# Mutations in a helical minibinder against a Plasmodium falciparum transmembrane protein

Target sequence: MYCFVVNYVQMCKTIVLEILKYLIIIKVLNHITTQNQNKTIIQMKNYTYNKILYFYSFTYFVCYTNILYL

Starting binder sequence: MSKAERMFKAQLRMEIKMIEEAIELLKMIAKILRENIKKNKGDKKKVKGYKKDLKEVERIIKEDKEIVKEDKKQLAQ

Folding the sequences together gives this model.
Amino acid sequence: MYCFVVNYVQMCKTIVLEILKYLIIIKVLNHITTQNQNKTIIQMKNYTYNKILYFYSFTYFVCYTNILYL
Amino acid sequence: MSKAERMFKAQLRMEIKMIEEAIELLKMIAKILRENIKKNKGDKKKVKGYKKDLKEVERIIKEDKEIVKEDKKQLAQ
Repeated sequence: MYCFVVNYVQMCKTIVLEILKYLIIIKVLNHITTQNQNKTIIQMKNYTYNKILYFYSFTYFVCYTNILYL
Repeated sequence: MSKAERMFKAQLRMEIKMIEEAIELLKMIAKILRENIKKNKGDKKKVKGYKKDLKEVERIIKEDKEIVKEDKKQLAQ
């Protein structure tokens, strides 16, 4: 049981770090957008925001269901 | 296999999928950056900015590929 707690904590850390990487990607996409606005770049920005939300929700789910339950 | 192990592996598969999707997005962004560098080769400021961005994106792709590789190893044990 406790060995799985360590693994879940590592998984949560990985997901949080991934969210931070997506913030860097938003910065890059904003830089590209200021030079050239097109539909593809706007779609990528929307997709990236949705991924941030999914990562955040998944982190909450993993932390809630496994750390608190143990 | 225990219930706890099955839940952990299911969540690990979801993490792998989420990161693999991120890698595909990053590859598309890298392609756009490379195209922009080519299109703007006469504008040193734009090229420098795009190359800096591309280096960051390529670093993140490399890091994410390592995470997926390690996660897949853990999933297989």

The target is a Plasmodium falciparum transmembrane protein, or possibly one domain of it. The site is helical and largely hydrophobic, interrupted by the charged target residues E18, K21 and K51. The 77-residue binder meets it with two helices: helix 1 runs past target M11, F58, Y22 and M44, and helix 2 past target Q35, H31, V28 and K21.

All structures and effects described here are predictions, with no measurements behind them. Each trial mutates the parent, the best binder so far.

## Trial 1: E21L + K46Y

Binder E21 forms a salt bridge with target K51, and binder K46 rests against target Q35. The pair of mutations is computed to be unfavorable. The leucine only grazes target Y47 and K51, while the tyrosine keeps the Q35 contact, so the lost salt bridge is a likely cause.

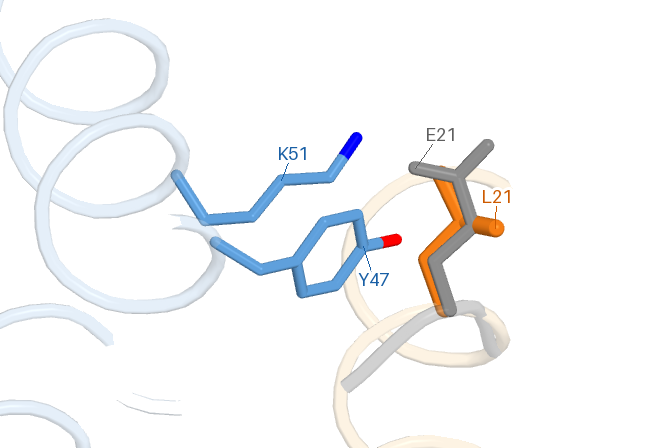
E21L beside target Y47 and K51, with the old side chain gray, the new one orange and target residues blue. Each close-up shows one of several predicted models, with close polar atoms joined by dashes; the discussion ignores those that don't recur across predictions.

## Trial 2: F8L + M14Y

Binder F8 lies among target F4, N7, Y8 and M11, and binder M14 touches target F58. The change is predicted to weaken binding. The tyrosine adds a hydrogen bond to target Y54, but the leucine loses target Y8 and M11, and binder M18 loses target F58. The reduced packing probably outweighs the new bond.

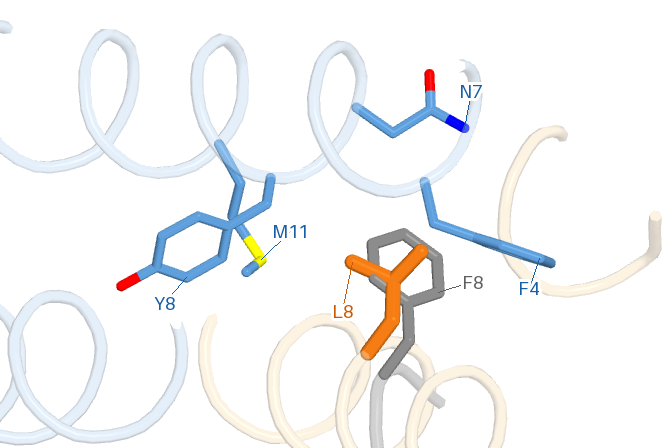
F8L with target F4, N7, Y8 and M11.

## Trial 3: M28F + D64N

Binder M28 contacts target M44, while binder D64 pairs with target K21 close to the like-charged E18. The predicted effect is negative. The phenylalanine adds target T40, the asparagine trades the salt bridge for hydrogen bonds, and binder L25 loses target M44. The ring may disturb neighboring packing, though neither mutation is isolated.

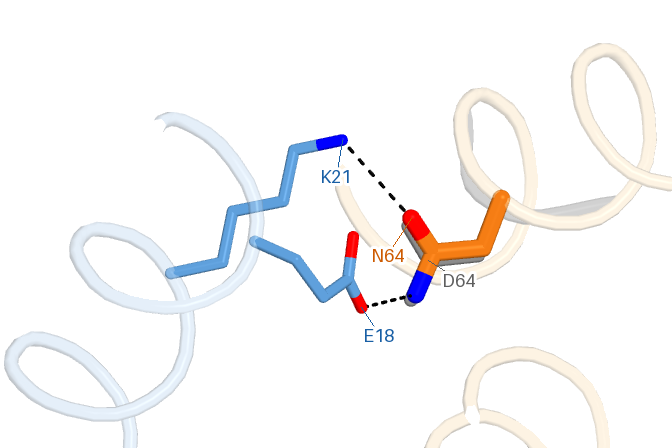
D64N with target E18 and K21.

## Trial 4: E15L + Y50F

On helix 1, E15 touches target T14; on helix 2, Y50 touches target H31. The variant is superior by the score and becomes the parent. The leucine adds target I15 and F58, and the phenylalanine adds target I32 and Q35. Shedding a charge and a hydroxyl plausibly suits these largely nonpolar patches.

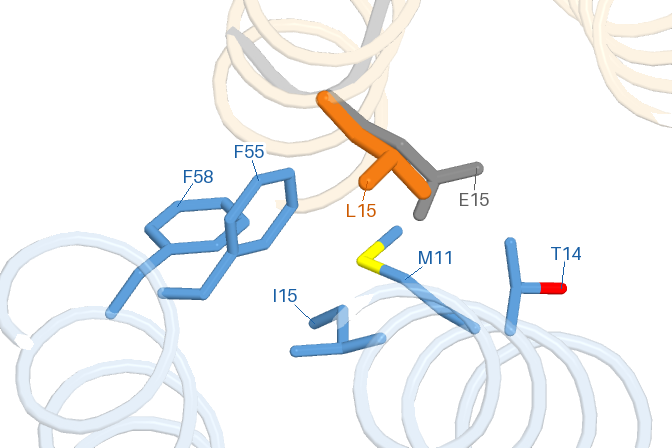
E15L with target T14, I15 and F58.

## Trial 5: M7Q + G49T

Binder M7 contacts target T65, and binder G49 just reaches target H31. The predicted effect is neutral, so the parent stays. The glutamine hydrogen-bonds to target T65 and Y69, and the threonine sits against H31. The new bonds may merely replace bonds to water.

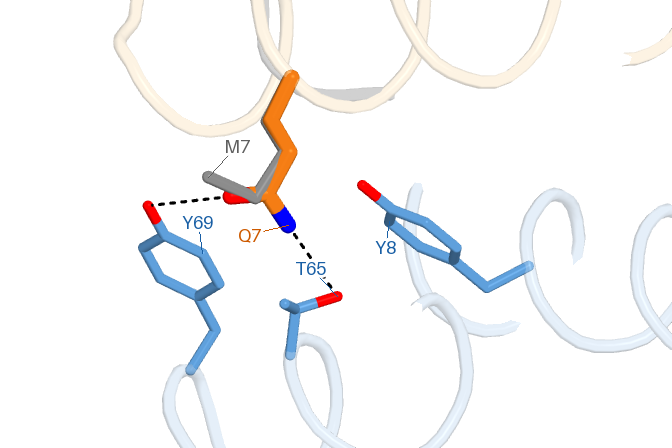
M7Q with target Y8, T65 and Y69.

## Trial 6: E5Q + L26M

Binder E5 and L26 lie against target F4 and I25, respectively. The variant is level by the score and is not kept. The glutamine's contact with F4 is marginal, and the methionine retains I25, suggesting some tolerance at both positions.

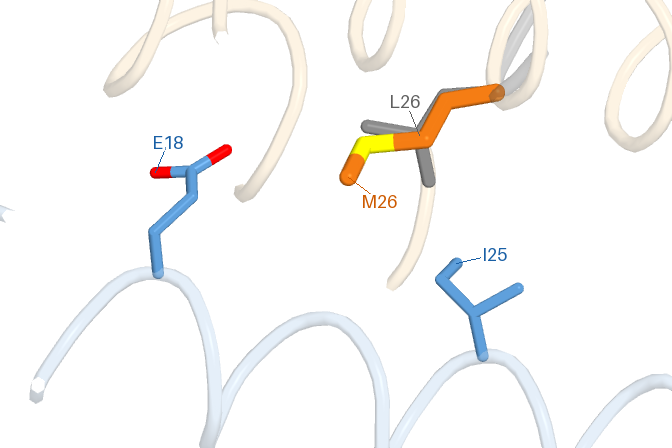
L26M with target E18 and I25.

## Trial 7: I29L + D53M

Binder I29 contacts target I25, L29 and M44, while binder D53 touches target V28 and hydrogen-bonds to H31. Together the mutations are predicted to weaken binding. The leucine adds target V28, but the methionine meets H31 without a hydrogen bond, and binder F50 loses target I32. These losses may explain the result.

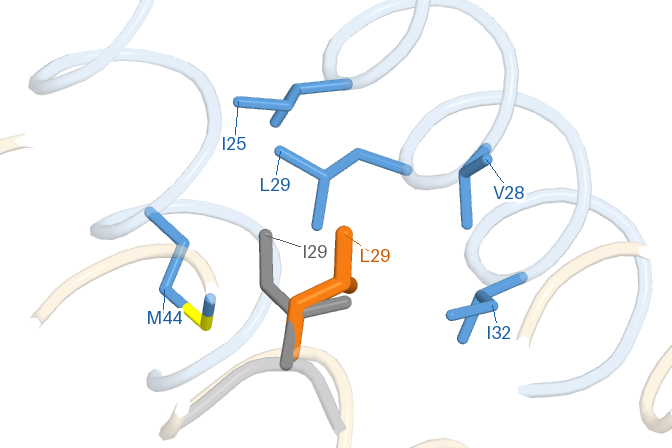
I29L with target I25, V28, L29 and M44.

## Trial 8: M18Q + L25F + L26V

On helix 1, M18 meets target Y54, F55 and F58; L25 meets target Y22, I25 and Y47; and L26 meets target I25. The combination is computed to be favorable and is carried forward. The glutamine gives up F58 but hydrogen-bonds to target K51, the phenylalanine lies against target Y22, M44 and Y47, and the valine retains I25. Both a polar partner for the lysine and a ring among tyrosines could contribute.

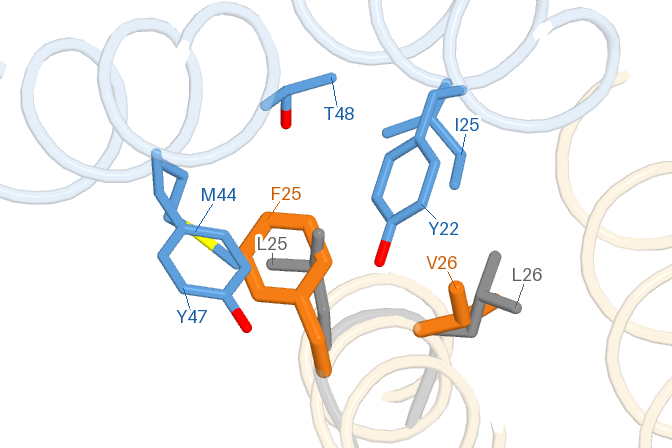
L25F + L26V with target Y22, I25, M44 and Y47.

## Trial 9: I60Q + D64W

Binder I60 covers target K21, I24 and I25, one helical turn from the salt bridge between binder D64 and target K21. The predicted effect is strongly negative. The glutamine loses both isoleucines, and the tryptophan hydrogen-bonds to target E18 but forfeits the salt bridge. Binder A22 and F25 also lose target Y22, suggesting that the disruption spreads to helix 1.

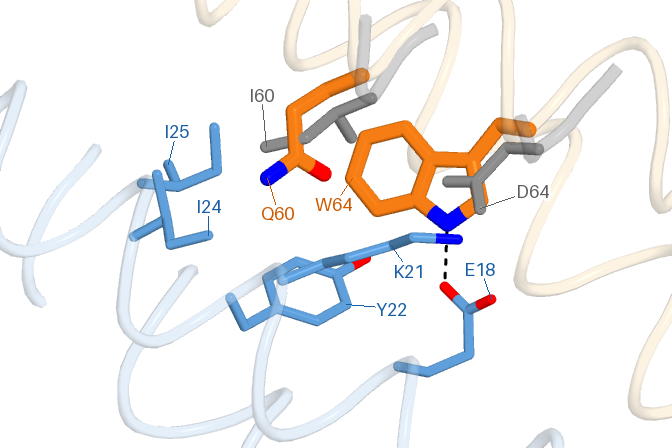
I60Q + D64W with target E18, K21, I24 and I25.

## Trial 10: L12Q + F25V

Binder L12 brushes target M11, whereas binder F25 engages target Y22, M44 and Y47. This variant is inferior by the score. The glutamine stays in light contact, but the valine keeps only Y47 and is probably too short to span the patch.

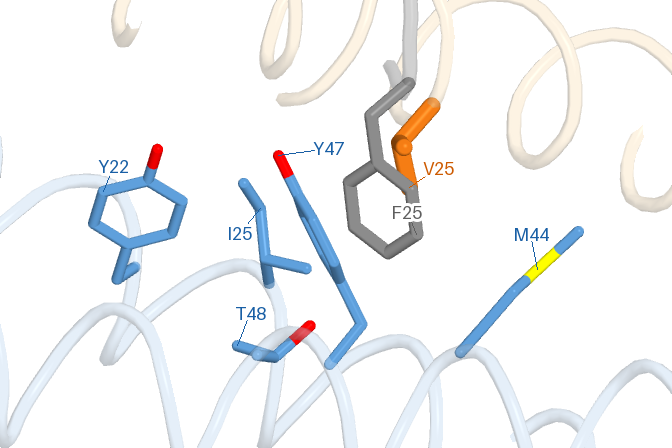
F25V with target Y22, M44 and Y47.

## Trial 11: V26A + K46L

Binder V26 touches target I25, and binder K46 now only skims target Q35. The change is predicted to strengthen binding, and both mutations enter the parent. The alanine has no persistent contact, the leucine settles against Q35, and binder Q11 gains a hydrogen bond to target Y8. Better packing at 46 or alanine's preference for helices may be responsible.

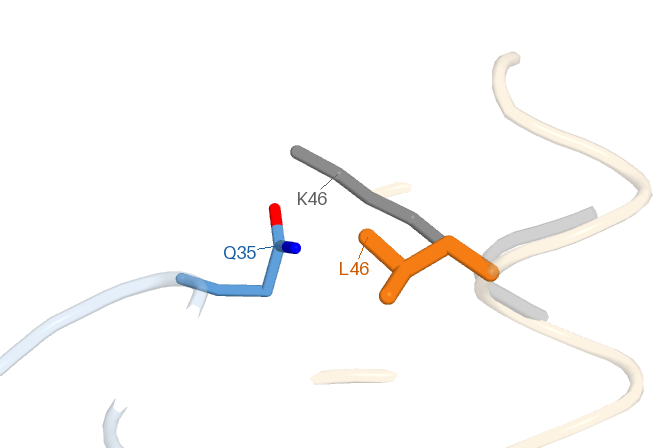
K46L with target Q35.

## Trial 12: Q18T + D53R

Binder Q18 hydrogen-bonds to target K51, and binder D53 to target H31. Replacing them is computed to be unfavorable. The threonine loses its bond, while the arginine keeps its own but brings a positive charge near target K27. Either the missing bond or repulsion could account for this.

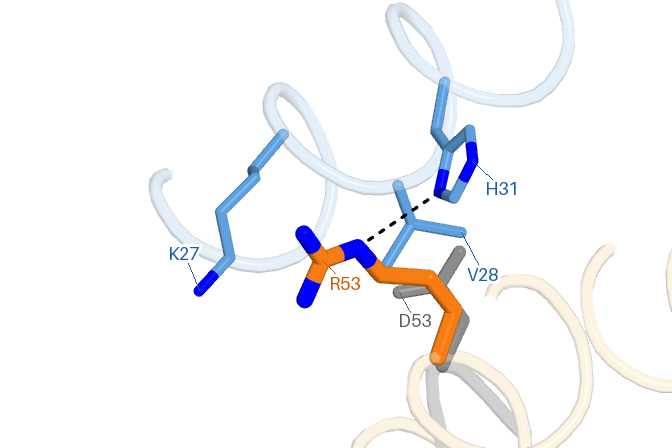
D53R with target K27, V28 and H31.

## Trial 13: A22F + G49E

Binder A22 sits against target Y22, and binder G49 has no regular partner. By the score, the variant is inferior. The phenylalanine adds target K21 and I25, and the glutamate grazes target H31. However, binder I29 loses target M44 and binder I67 loses target T14, so the ring may wedge the surfaces apart.

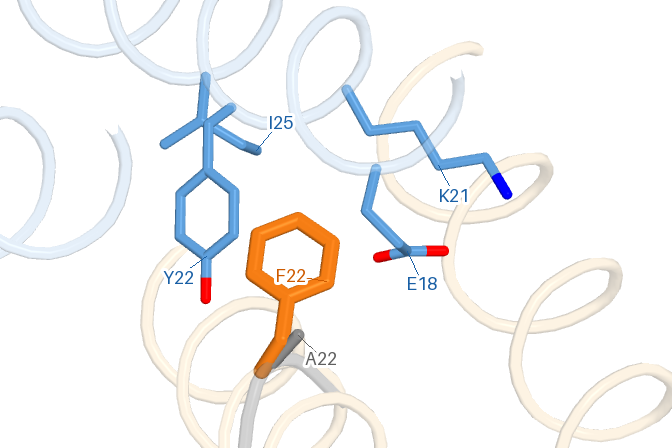
A22F with target K21, Y22 and I25.

## Trial 14: L15I + F50P

Binder L15 contacts target T14, I15 and F58, and binder F50 contacts target H31, I32 and Q35. The predicted effect is negative. The isoleucine exchanges target T14 for M11, while the proline retains none of the ring's contacts. Binder L46 also loses target Q35, consistent with proline distorting helix 2.

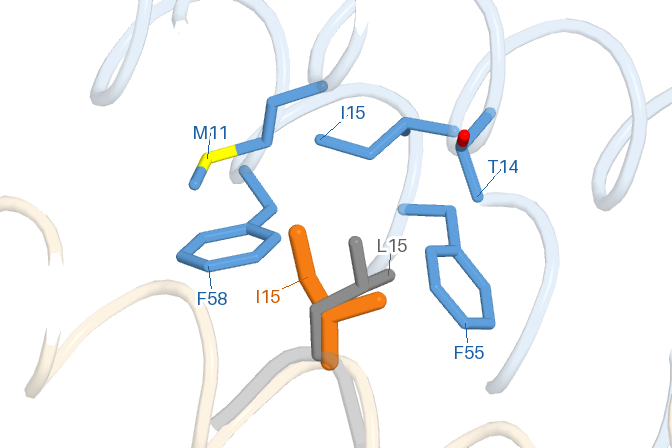
L15I with target M11, T14, I15 and F58.

## Trial 15: Q18K + F25M + L33P

Binder Q18 bonds to target K51, binder F25 spans target Y22, I25, M44 and Y47, and binder L33 covers target V28 and I32. The set is predicted to weaken binding greatly. The lysine faces a like charge in K51, the methionine keeps only the tyrosines, and the proline scarcely reaches I32. Repulsion, poorer packing and a disturbed helix may all contribute.

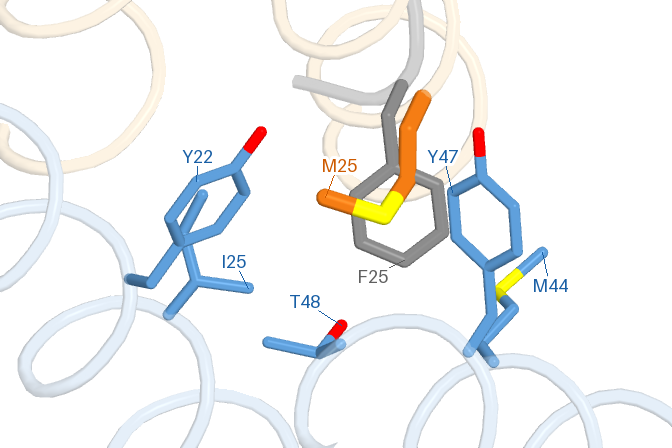
F25M with target Y22, I25, M44 and Y47.

## Trial 16: I29L + E56F + E63Y

Binder I29 touches target I25 and M44, binder E56 touches target I24, and binder E63 forms a salt bridge with target K21. Predicted binding is essentially unchanged, and the parent stays. The leucine adds target V28 and L29, but both rings make only glancing contact and the salt bridge disappears. Gains and losses may cancel.

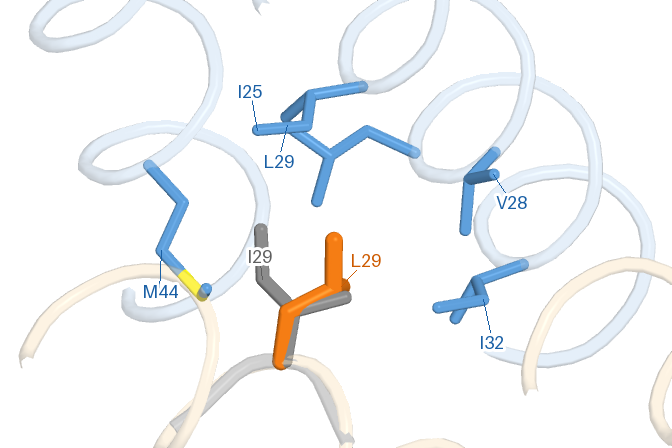
I29L with target I25, V28, L29 and M44.

## Trial 17: E63D + D64N

Binder E63 and D64 both pair with target K21, with D64 also near target E18. The change is computed to be neutral and is not adopted. The new aspartate keeps a salt bridge, and the asparagine hydrogen-bonds to E18 and K21. Relief of repulsion may offset the lost charge pair at 64.

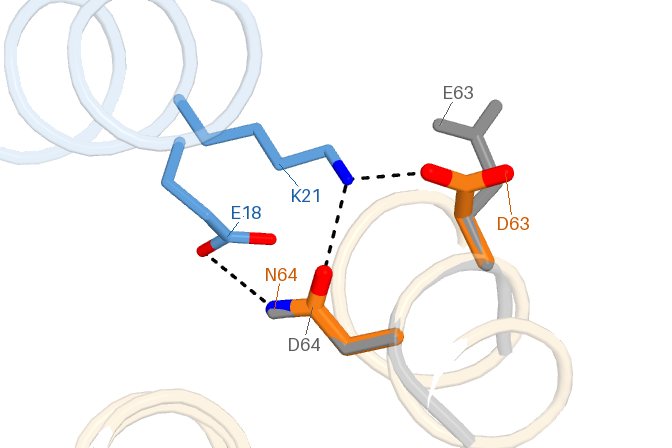
E63D + D64N with target E18 and K21.

## E15L + M18Q + L25F + L26A + K46L + Y50F

The best design accumulates the changes from trials 4, 8 and 11. It is far superior to the start by the score, and its interface is predicted with confidence.

Final binder sequence: MSKAERMFKAQLRMLIKQIEEAIEFAKMIAKILRENIKKNKGDKKLVKGFKKDLKEVERIIKEDKEIVKEDKKQLAQ

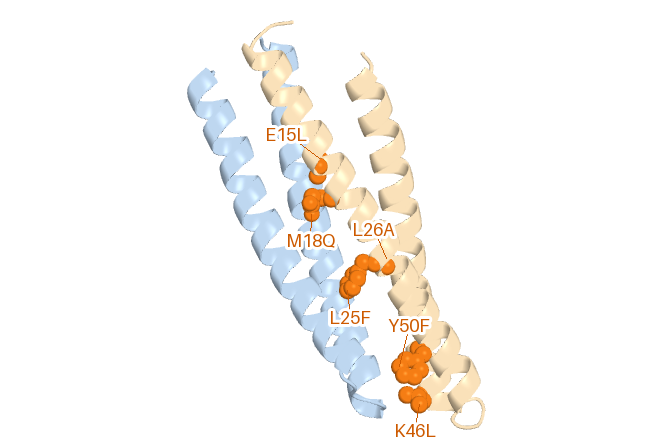
The final complex, with the target pale blue, the binder pale orange and side chains that differ from the start as orange spheres.

## What the target wants from a binder

The predictions favor hydrophobic side chains along both binder helices: aromatic rings at 8, 25 and 50, and aliphatic residues at 15, 33, 46 and 60, alongside small residues at 22 and 26. Because mutations come in groups, these individual preferences are inferences.

Polar binder residues are favored where they have partners: Q18 and E21 at target K51, and D53 at target H31. Near target K21, variants that lose one of the two salt bridges can match the parent.

The predictions disfavor variants with proline in either helix, positive charge beside target K27 or K51, smaller side chains at binder 8 or 25, or bulky rings at binder 22, 28 or 64. New contacts alone do not ensure a predicted gain, particularly when existing packing is lost.